The target was an SCP domain-containing protein from Kribbella, and the sequence used may represent a single domain of it. Its binding site combined a helical face with neighboring strands and loops.

Target sequence: MTSTEKQLFDLIDNARVDNGCARLKQDPSLTGGARSTASDRAASGQNLNSGTGAGGNKMTAQQAYNRLMKNAQSTVLNCGLTTLGVGFDSKQTCTLLIICTDRNAWVAKFS

Starting design, a 73-residue minibinder: NHLSPPARTLAEAKRQIKEENERKMKEIIAFGKKIIDLMKSIKKNGGTKESLMLLLAMILHLLDMIQDYKDNQ

Predicted complex (target, then binder):
Amino acid sequence: MTSTEKQLFDLIDNARVDNGCARLKQDPSLTGGARSTASDRAASGQNLNSGTGAGGNKMTAQQAYNRLMKNAQSTVLNCGLTTLGVGFDSKQTCTLLIICTDRNAWVAKFS
Amino acid sequence: NHLSPPARTLAEAKRQIKEENERKMKEIIAFGKKIIDLMKSIKKNGGTKESLMLLLAMILHLLDMIQDYKDNQ
Repeated sequence: MTSTEKQLFDLIDNARVDNGCARLKQDPSLTGGARSTASDRAASGQNLNSGTGAGGNKMTAQQAYNRLMKNAQSTVLNCGLTTLGVGFDSKQTCTLLIICTDRNAWVAKFS
Repeated sequence: NHLSPPARTLAEAKRQIKEENERKMKEIIAFGKKIIDLMKSIKKNGGTKESLMLLLAMILHLLDMIQDYKDNQ
């Protein structure tokens, strides 16, 4: 788990503890799958917010967490889920090679 | 539990999304004003291949900013 991915992991884990859940365990397999999905989404720009994912221009971990709480609260706060893998990737996108931004993709996979 | 779980965290998430959307809207408006300023400069001083390409890139980038704003609603 990178320091970037840890930012979102900790936001989710802390929110779950505030909801009375036990701490999550990091799962390397879920992390690998989440990273693969995040890379595909950052590269394609498709499905950025699908499932337990969030993405957009320069999206931070806090912004991703806020989106997950809005769009996937029932999964995020489901105390019956005990493991988490977070994946992050970023793709620089440039308009006519002149104006550039970073397309960020965050993916959380629970089990 | 007398609050939706976690009500304070959810309310904070919604508040931060609202603030983020307000900031993004201000950025879109400010960028639109820069586009208008470039158009006025081209009209007054004449366009070059470079300034016309920059104008096109700015218009396309504004559309991307608007799409990103819509995706965050």

The binder's first helix lay against the target's helical face, around Asn66, Arg67, Met69 and Lys70. Its second helix crossed the target's largely nonpolar patch of Thr95, Leu96, Ile98, Ile99 and Thr101, then continued toward Asn57 and Asn49. Nothing was measured in the laboratory: all structures and effects on binding were computed. All replacements below were made in the binder.

## Variant 1: Ala57Leu

Ala57Leu, in the second helix, was predicted to bind far worse than the starting design. The alanine's methyl group had nestled against the target's Leu96, Ile98 and Ile99. With leucine, the complex could not be modelled reliably, so its contacts were unknown. Leucine suited these greasy neighbors chemically but was probably too large for the space.

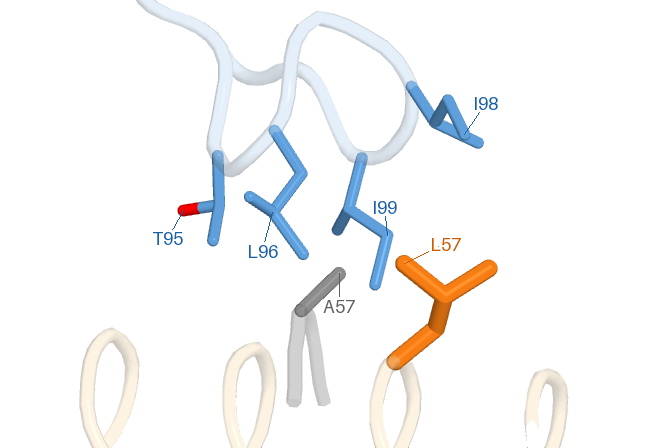
Ala57Leu beside target Thr95, Leu96, Ile98 and Ile99, with the old side chain gray, the new one orange and target residues blue. Here and below, any dashes link polar atoms that lie close in one sampled model; the text goes by what most predictions agree on, which may be fewer bonds.

## Variant 2: Asp71Asn

With Asp71Asn, near the end of the second helix, predicted affinity rose. Both residues made a backbone hydrogen bond with target Asn49, so the local contacts did not explain the gain, though removing a charge may have helped. Elsewhere, binder Ser4 gained a backbone hydrogen bond with target Gln62, binder Pro6 met target Leu11 and Tyr65, and binder Ala13 left target Asn66. This became the best design so far.

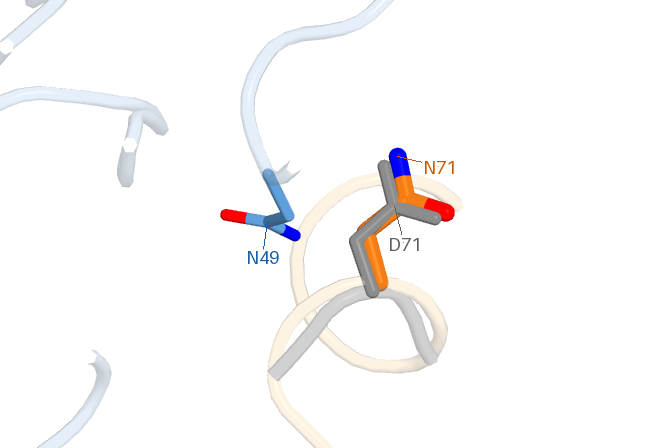
Asp71Asn beside target Asn49.

## Variant 3: His61Val

His61Val, in the second helix, came out far behind the best design so far in the prediction. Histidine had spanned the target's Ile99 and Thr101, whereas valine touched Thr95 and Ile99. The short, branched side chain apparently could not replace the ring's reach to Thr101, and the histidine was kept.

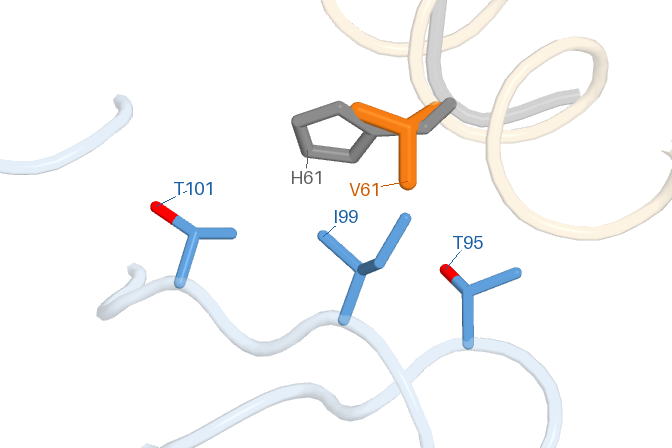
His61Val with target Thr95, Ile99 and Thr101.

## Variant 4: Leu56Ser and Leu60Phe

Together, Leu56Ser and Leu60Phe left predicted affinity about level. Both second-helix leucines had rested on target Leu96, with Leu60 also touching target Thr95. Serine only grazed Leu96, phenylalanine kept just Thr95, and binder Ala57 gained a backbone hydrogen bond to Thr95. Gains and losses may have cancelled, and neither replacement was kept.

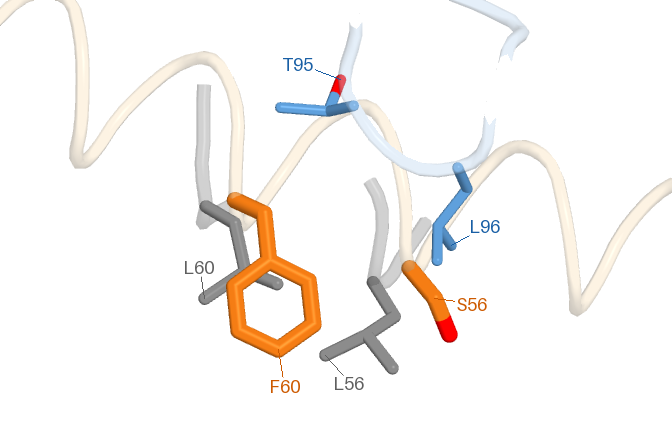
Leu56Ser and Leu60Phe near target Thr95 and Leu96.

## Variant 5: His61Val and Asp68Leu

The pairing of His61Val with Asp68Leu was expected to reduce affinity sharply. Valine again missed target Thr101. Further along the second helix, Asp68 had hydrogen-bonded to the backbone of target Asn57, a residue that leucine scarcely reached, and binder Asp64 also lost its bond to Asn57. Because His61Val alone had already fared badly, this discarded pair revealed little about the cost of Asp68Leu.

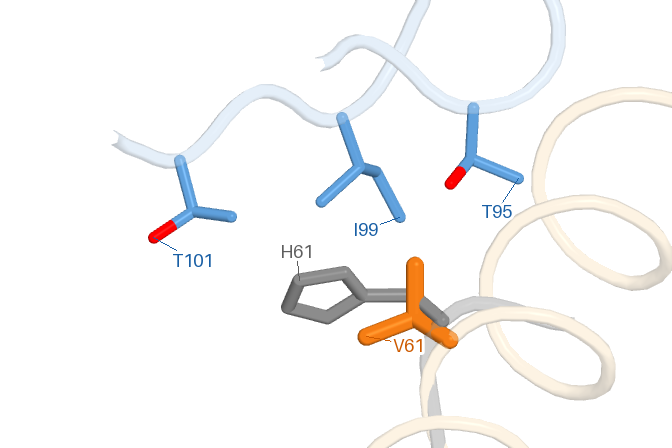
His61Val, from the double variant, with target Thr95, Ile99 and Thr101.

## Variant 6: Ala57Met

Ala57Met was predicted to bind much worse than the best design so far. Methionine kept the alanine's contacts with target Leu96 and Ile98 but lost Ile99. Binder Met58 also parted from Ile99, and binder His61 from target Thr101. As with leucine, the likely cause was bulk: even a flexible side chain seemed to wedge the second helix off the patch. Alanine stayed.

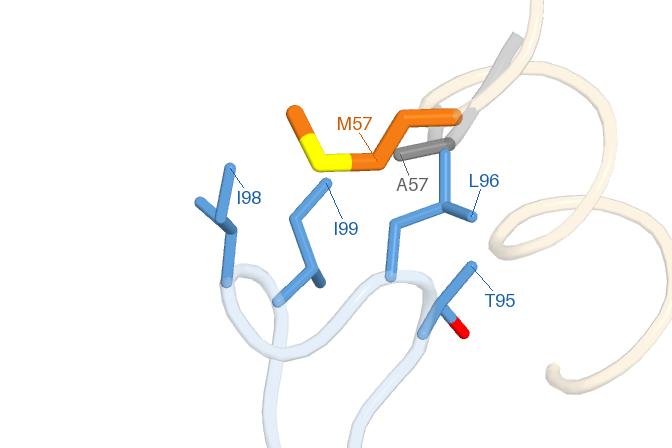
Ala57Met among target Thr95, Leu96, Ile98 and Ile99.

## Variant 7: Ile17Gln and Met53Leu

Predicted affinity fell with Ile17Gln and Met53Leu. In the first helix, Ile17 had lain against target Asn66, Arg67 and Lys70, whereas glutamine only brushed Asn66 and Arg67. In the second helix, leucine sat more firmly on target Ile98 than methionine had. Arginine and lysine have hydrocarbon stems that suit a nonpolar partner, so losing isoleucine was a plausible cause, although the replacements were not tested separately. Both were dropped.

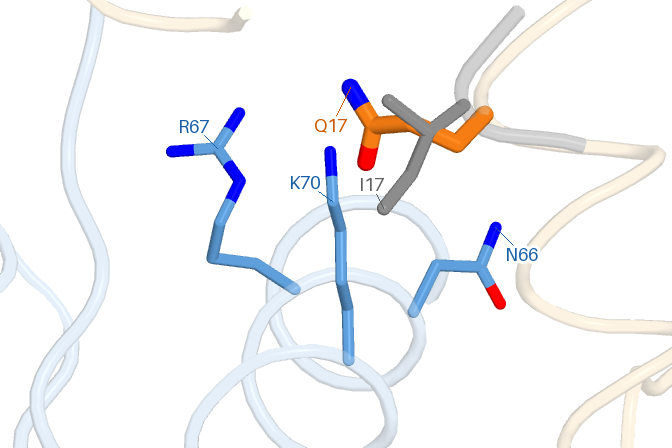
Ile17Gln facing target Asn66, Arg67 and Lys70.

## Variant 8: Lys14His

Lys14His, in the first helix, was predicted to bind about as well as the best design so far. Histidine rested against target Lys70 just as lysine had, while other contacts along the helix were traded. Moving to a less positive side chain beside the target's lysine brought no evident benefit, so Lys14 remained.

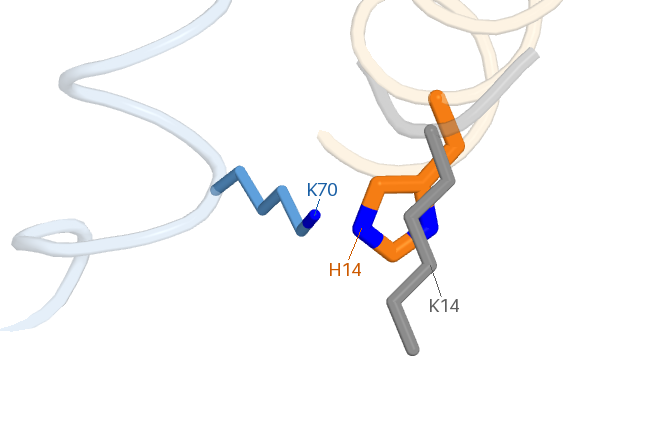
Lys14His next to target Lys70.

## Variant 9: Gln16Gly

Gln16Gly came out ahead in the prediction. The first-helix glutamine had touched and hydrogen-bonded to target Asn66, which glycine hardly contacted. However, binder Pro6 gained a backbone hydrogen bond to target Gln73, and binder Thr9 bonded to target Asn19 and leaned on Met69. The contacts that Ser4 and Pro6 had gained in variant 2 disappeared. Removing the side chain may have let the helix settle into a better position, even though glycine usually weakens helices. This became the best design so far.

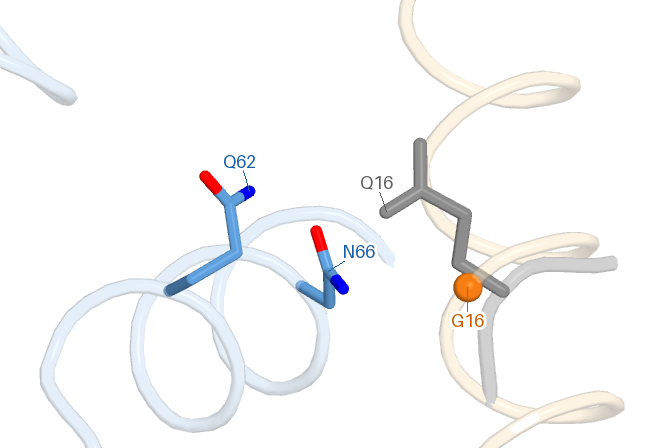
Gln16Gly near target Gln62 and Asn66.

## Variant 10: Asn72Tyr

Asn72Tyr, at the end of the second helix, made no real difference to predicted affinity. The backbone hydrogen bond with target Arg67 survived, while the larger side chain shifted its packing from Arg67 to the target's Met59 and Gln63. The ring seemed to exchange one surface for another of similar value, and it was not adopted.

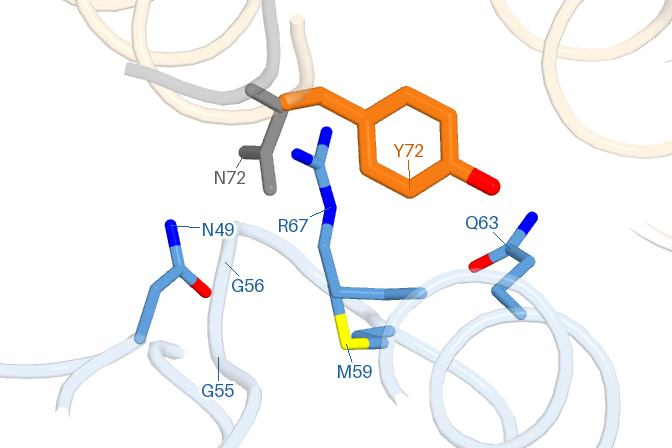
Asn72Tyr with target Asn49, Met59, Gln63 and Arg67.

## Variant 11: Leu60Ala

Leu60Ala was expected to reduce affinity. Alanine retained the leucine's contact with target Thr95 but lost Leu96, and the hydrogen bonds from binder Pro6 and Thr9 vanished. Phenylalanine had also lost Leu96 in variant 4, with no net penalty, so the missing nonpolar bulk may have mattered more than that particular contact. Leucine was retained.

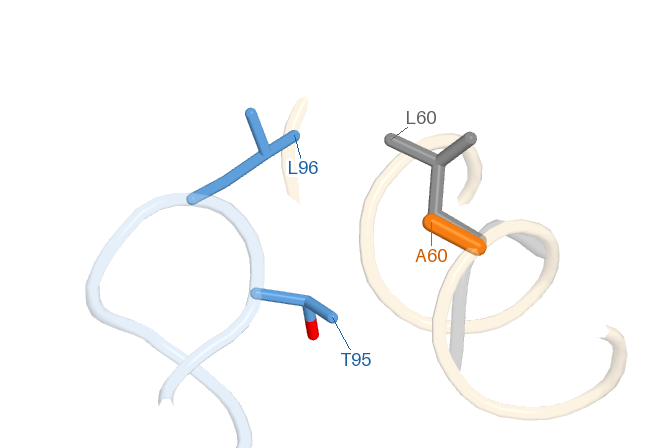
Leu60Ala beside target Thr95 and Leu96.

## Variant 12: Ala13Gly

Predicted affinity dropped steeply with Ala13Gly. In the best design so far, this first-helix alanine sat against target Asn66 and Met69, whereas glycine kept only a faint touch on Asn66. The methyl group probably filled a small space, and another glycine one turn from binder Gly16 may also have destabilized the helix. The replacement was discarded.

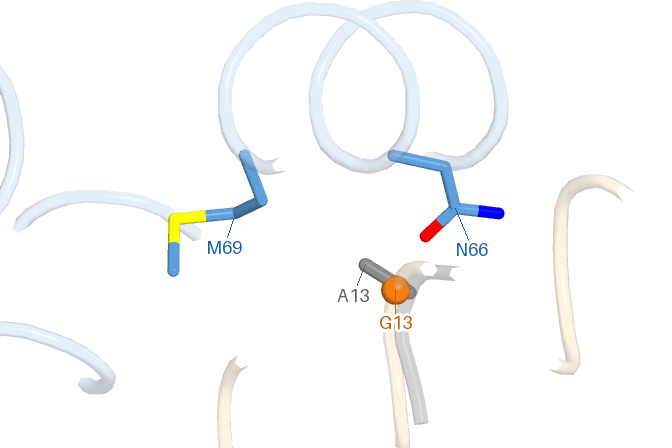
Ala13Gly facing target Asn66 and Met69.

## Variant 13: Met58Leu and His61Gln

Met58Leu combined with His61Gln came out far behind in the prediction. Both second-helix positions still touched target Ile99, but glutamine lacked the histidine's contact with target Thr101. The resemblance to His61Val suggested that the ring supplied a fit that neither a polar nor a nonpolar substitute matched, although Met58Leu could have contributed. Neither was kept.

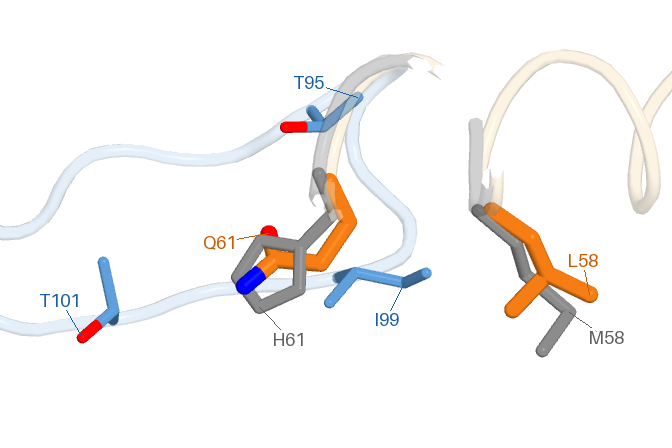
Met58Leu and His61Gln near target Thr95, Ile99 and Thr101.

## Variant 14: Asp68Leu

On its own, Asp68Leu was predicted to bind far worse than the best design so far. Leucine lay against target Asn57, but its side chain could not accept the hydrogen bond that aspartate had taken from that residue's backbone. As in variant 5, binder Asp64 lost its bond to Asn57 too. This target strand evidently needed polar partners, and the aspartate stayed.

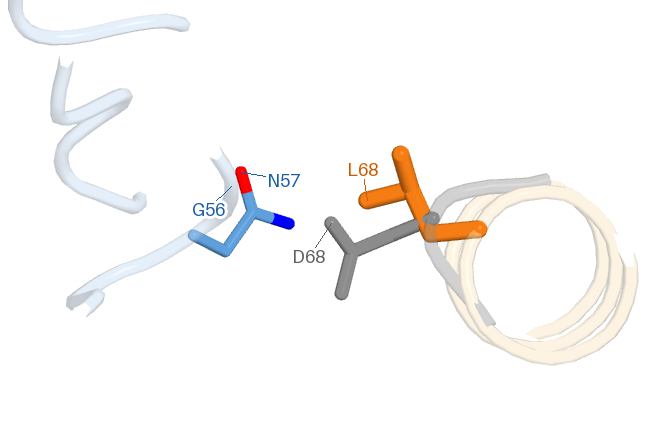
Asp68Leu beside target Gly56 and Asn57.

## Variant 15: Leu10Gln and Glu20Gln

Leu10Gln and Glu20Gln, both in the first helix, were together expected to reduce affinity. Leu10 had only skimmed target Met69, Lys70 and Gln73, and its replacement settled against Gln73. Gln20 kept the glutamate's contact with target Gln63 but, being neutral, lost the salt bridge to target Arg67. Binder Thr9 also lost its hydrogen bond to target Asn19. Either replacement could have been responsible, and both were dropped.

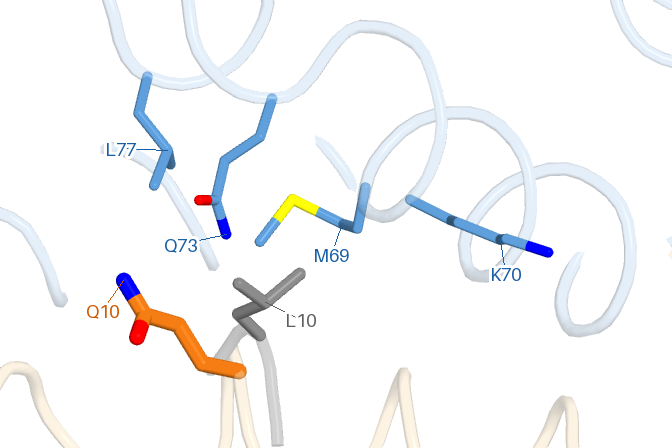
Leu10Gln with target Met69, Lys70, Gln73 and Leu77.

## Variant 16: Thr9Asn and Glu20Asp

With Thr9Asn and Glu20Asp in the first helix, predicted affinity rose. Asparagine preserved the threonine's hydrogen bond to target Asn19 and its contact with Met69. The shorter aspartate stayed against target Gln63 but gave up the salt bridge to Arg67, so that bridge was not essential. Binder Pro6 gained contact with target Leu77, and binder Leu10 with target Lys70. A closer fit of the helix may have explained the gain, but neither replacement could be credited alone. Both were kept.

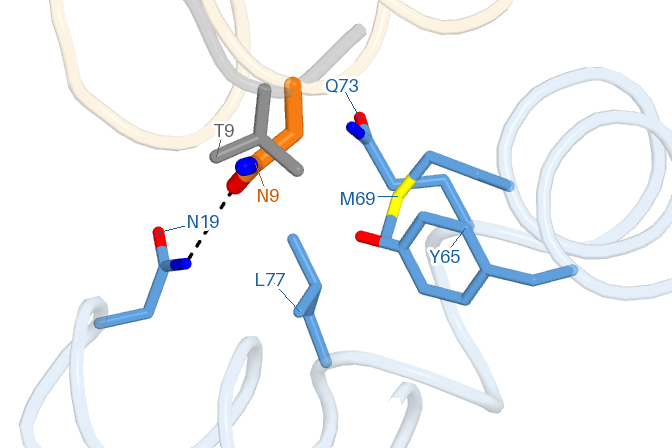
Thr9Asn with target Asn19, Tyr65, Met69, Gln73 and Leu77.

## What the predictions favored

The best design overall was variant 16, which carried Thr9Asn, Gln16Gly, Glu20Asp and Asp71Asn. It was predicted to bind far better than the starting design, and its interface was modelled with confidence.

Final design: NHLSPPARNLAEAKRGIKEDNERKMKEIIAFGKKIIDLMKSIKKNGGTKESLMLLLAMILHLLDMIQDYKNNQ

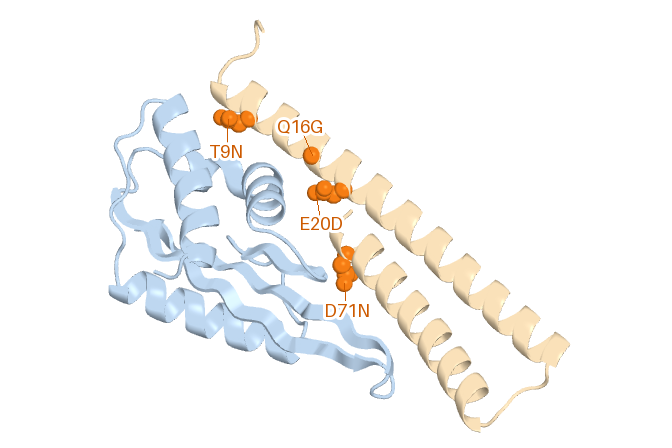
The final complex, with the target pale blue, the binder pale orange and the side chains that differ from the start as orange spheres.

On the second helix, the predictions favored a small alanine at binder position 57 against target Leu96, Ile98 and Ile99, a sizable nonpolar side chain at 60 beside target Thr95, and histidine at 61 reaching target Ile99 and Thr101. Binder Asp68, accompanied by Asp64, supplied the hydrogen bonds to target Asn57, and neutral asparagine was preferred to aspartate at binder position 71.

On the first helix, they favored alanine at 13 against target Asn66 and Met69, glycine over glutamine at 16 and, less certainly, a nonpolar residue at 17 and a hydrogen-bonding partner for target Asn19 at 9. Positions 14 and 72 each tolerated the alternative tried. The changes to avoid, judging by predicted affinity, were enlarging binder Ala57, trimming Ala13 or Leu60, giving up the ring of His61, and making Asp68 nonpolar.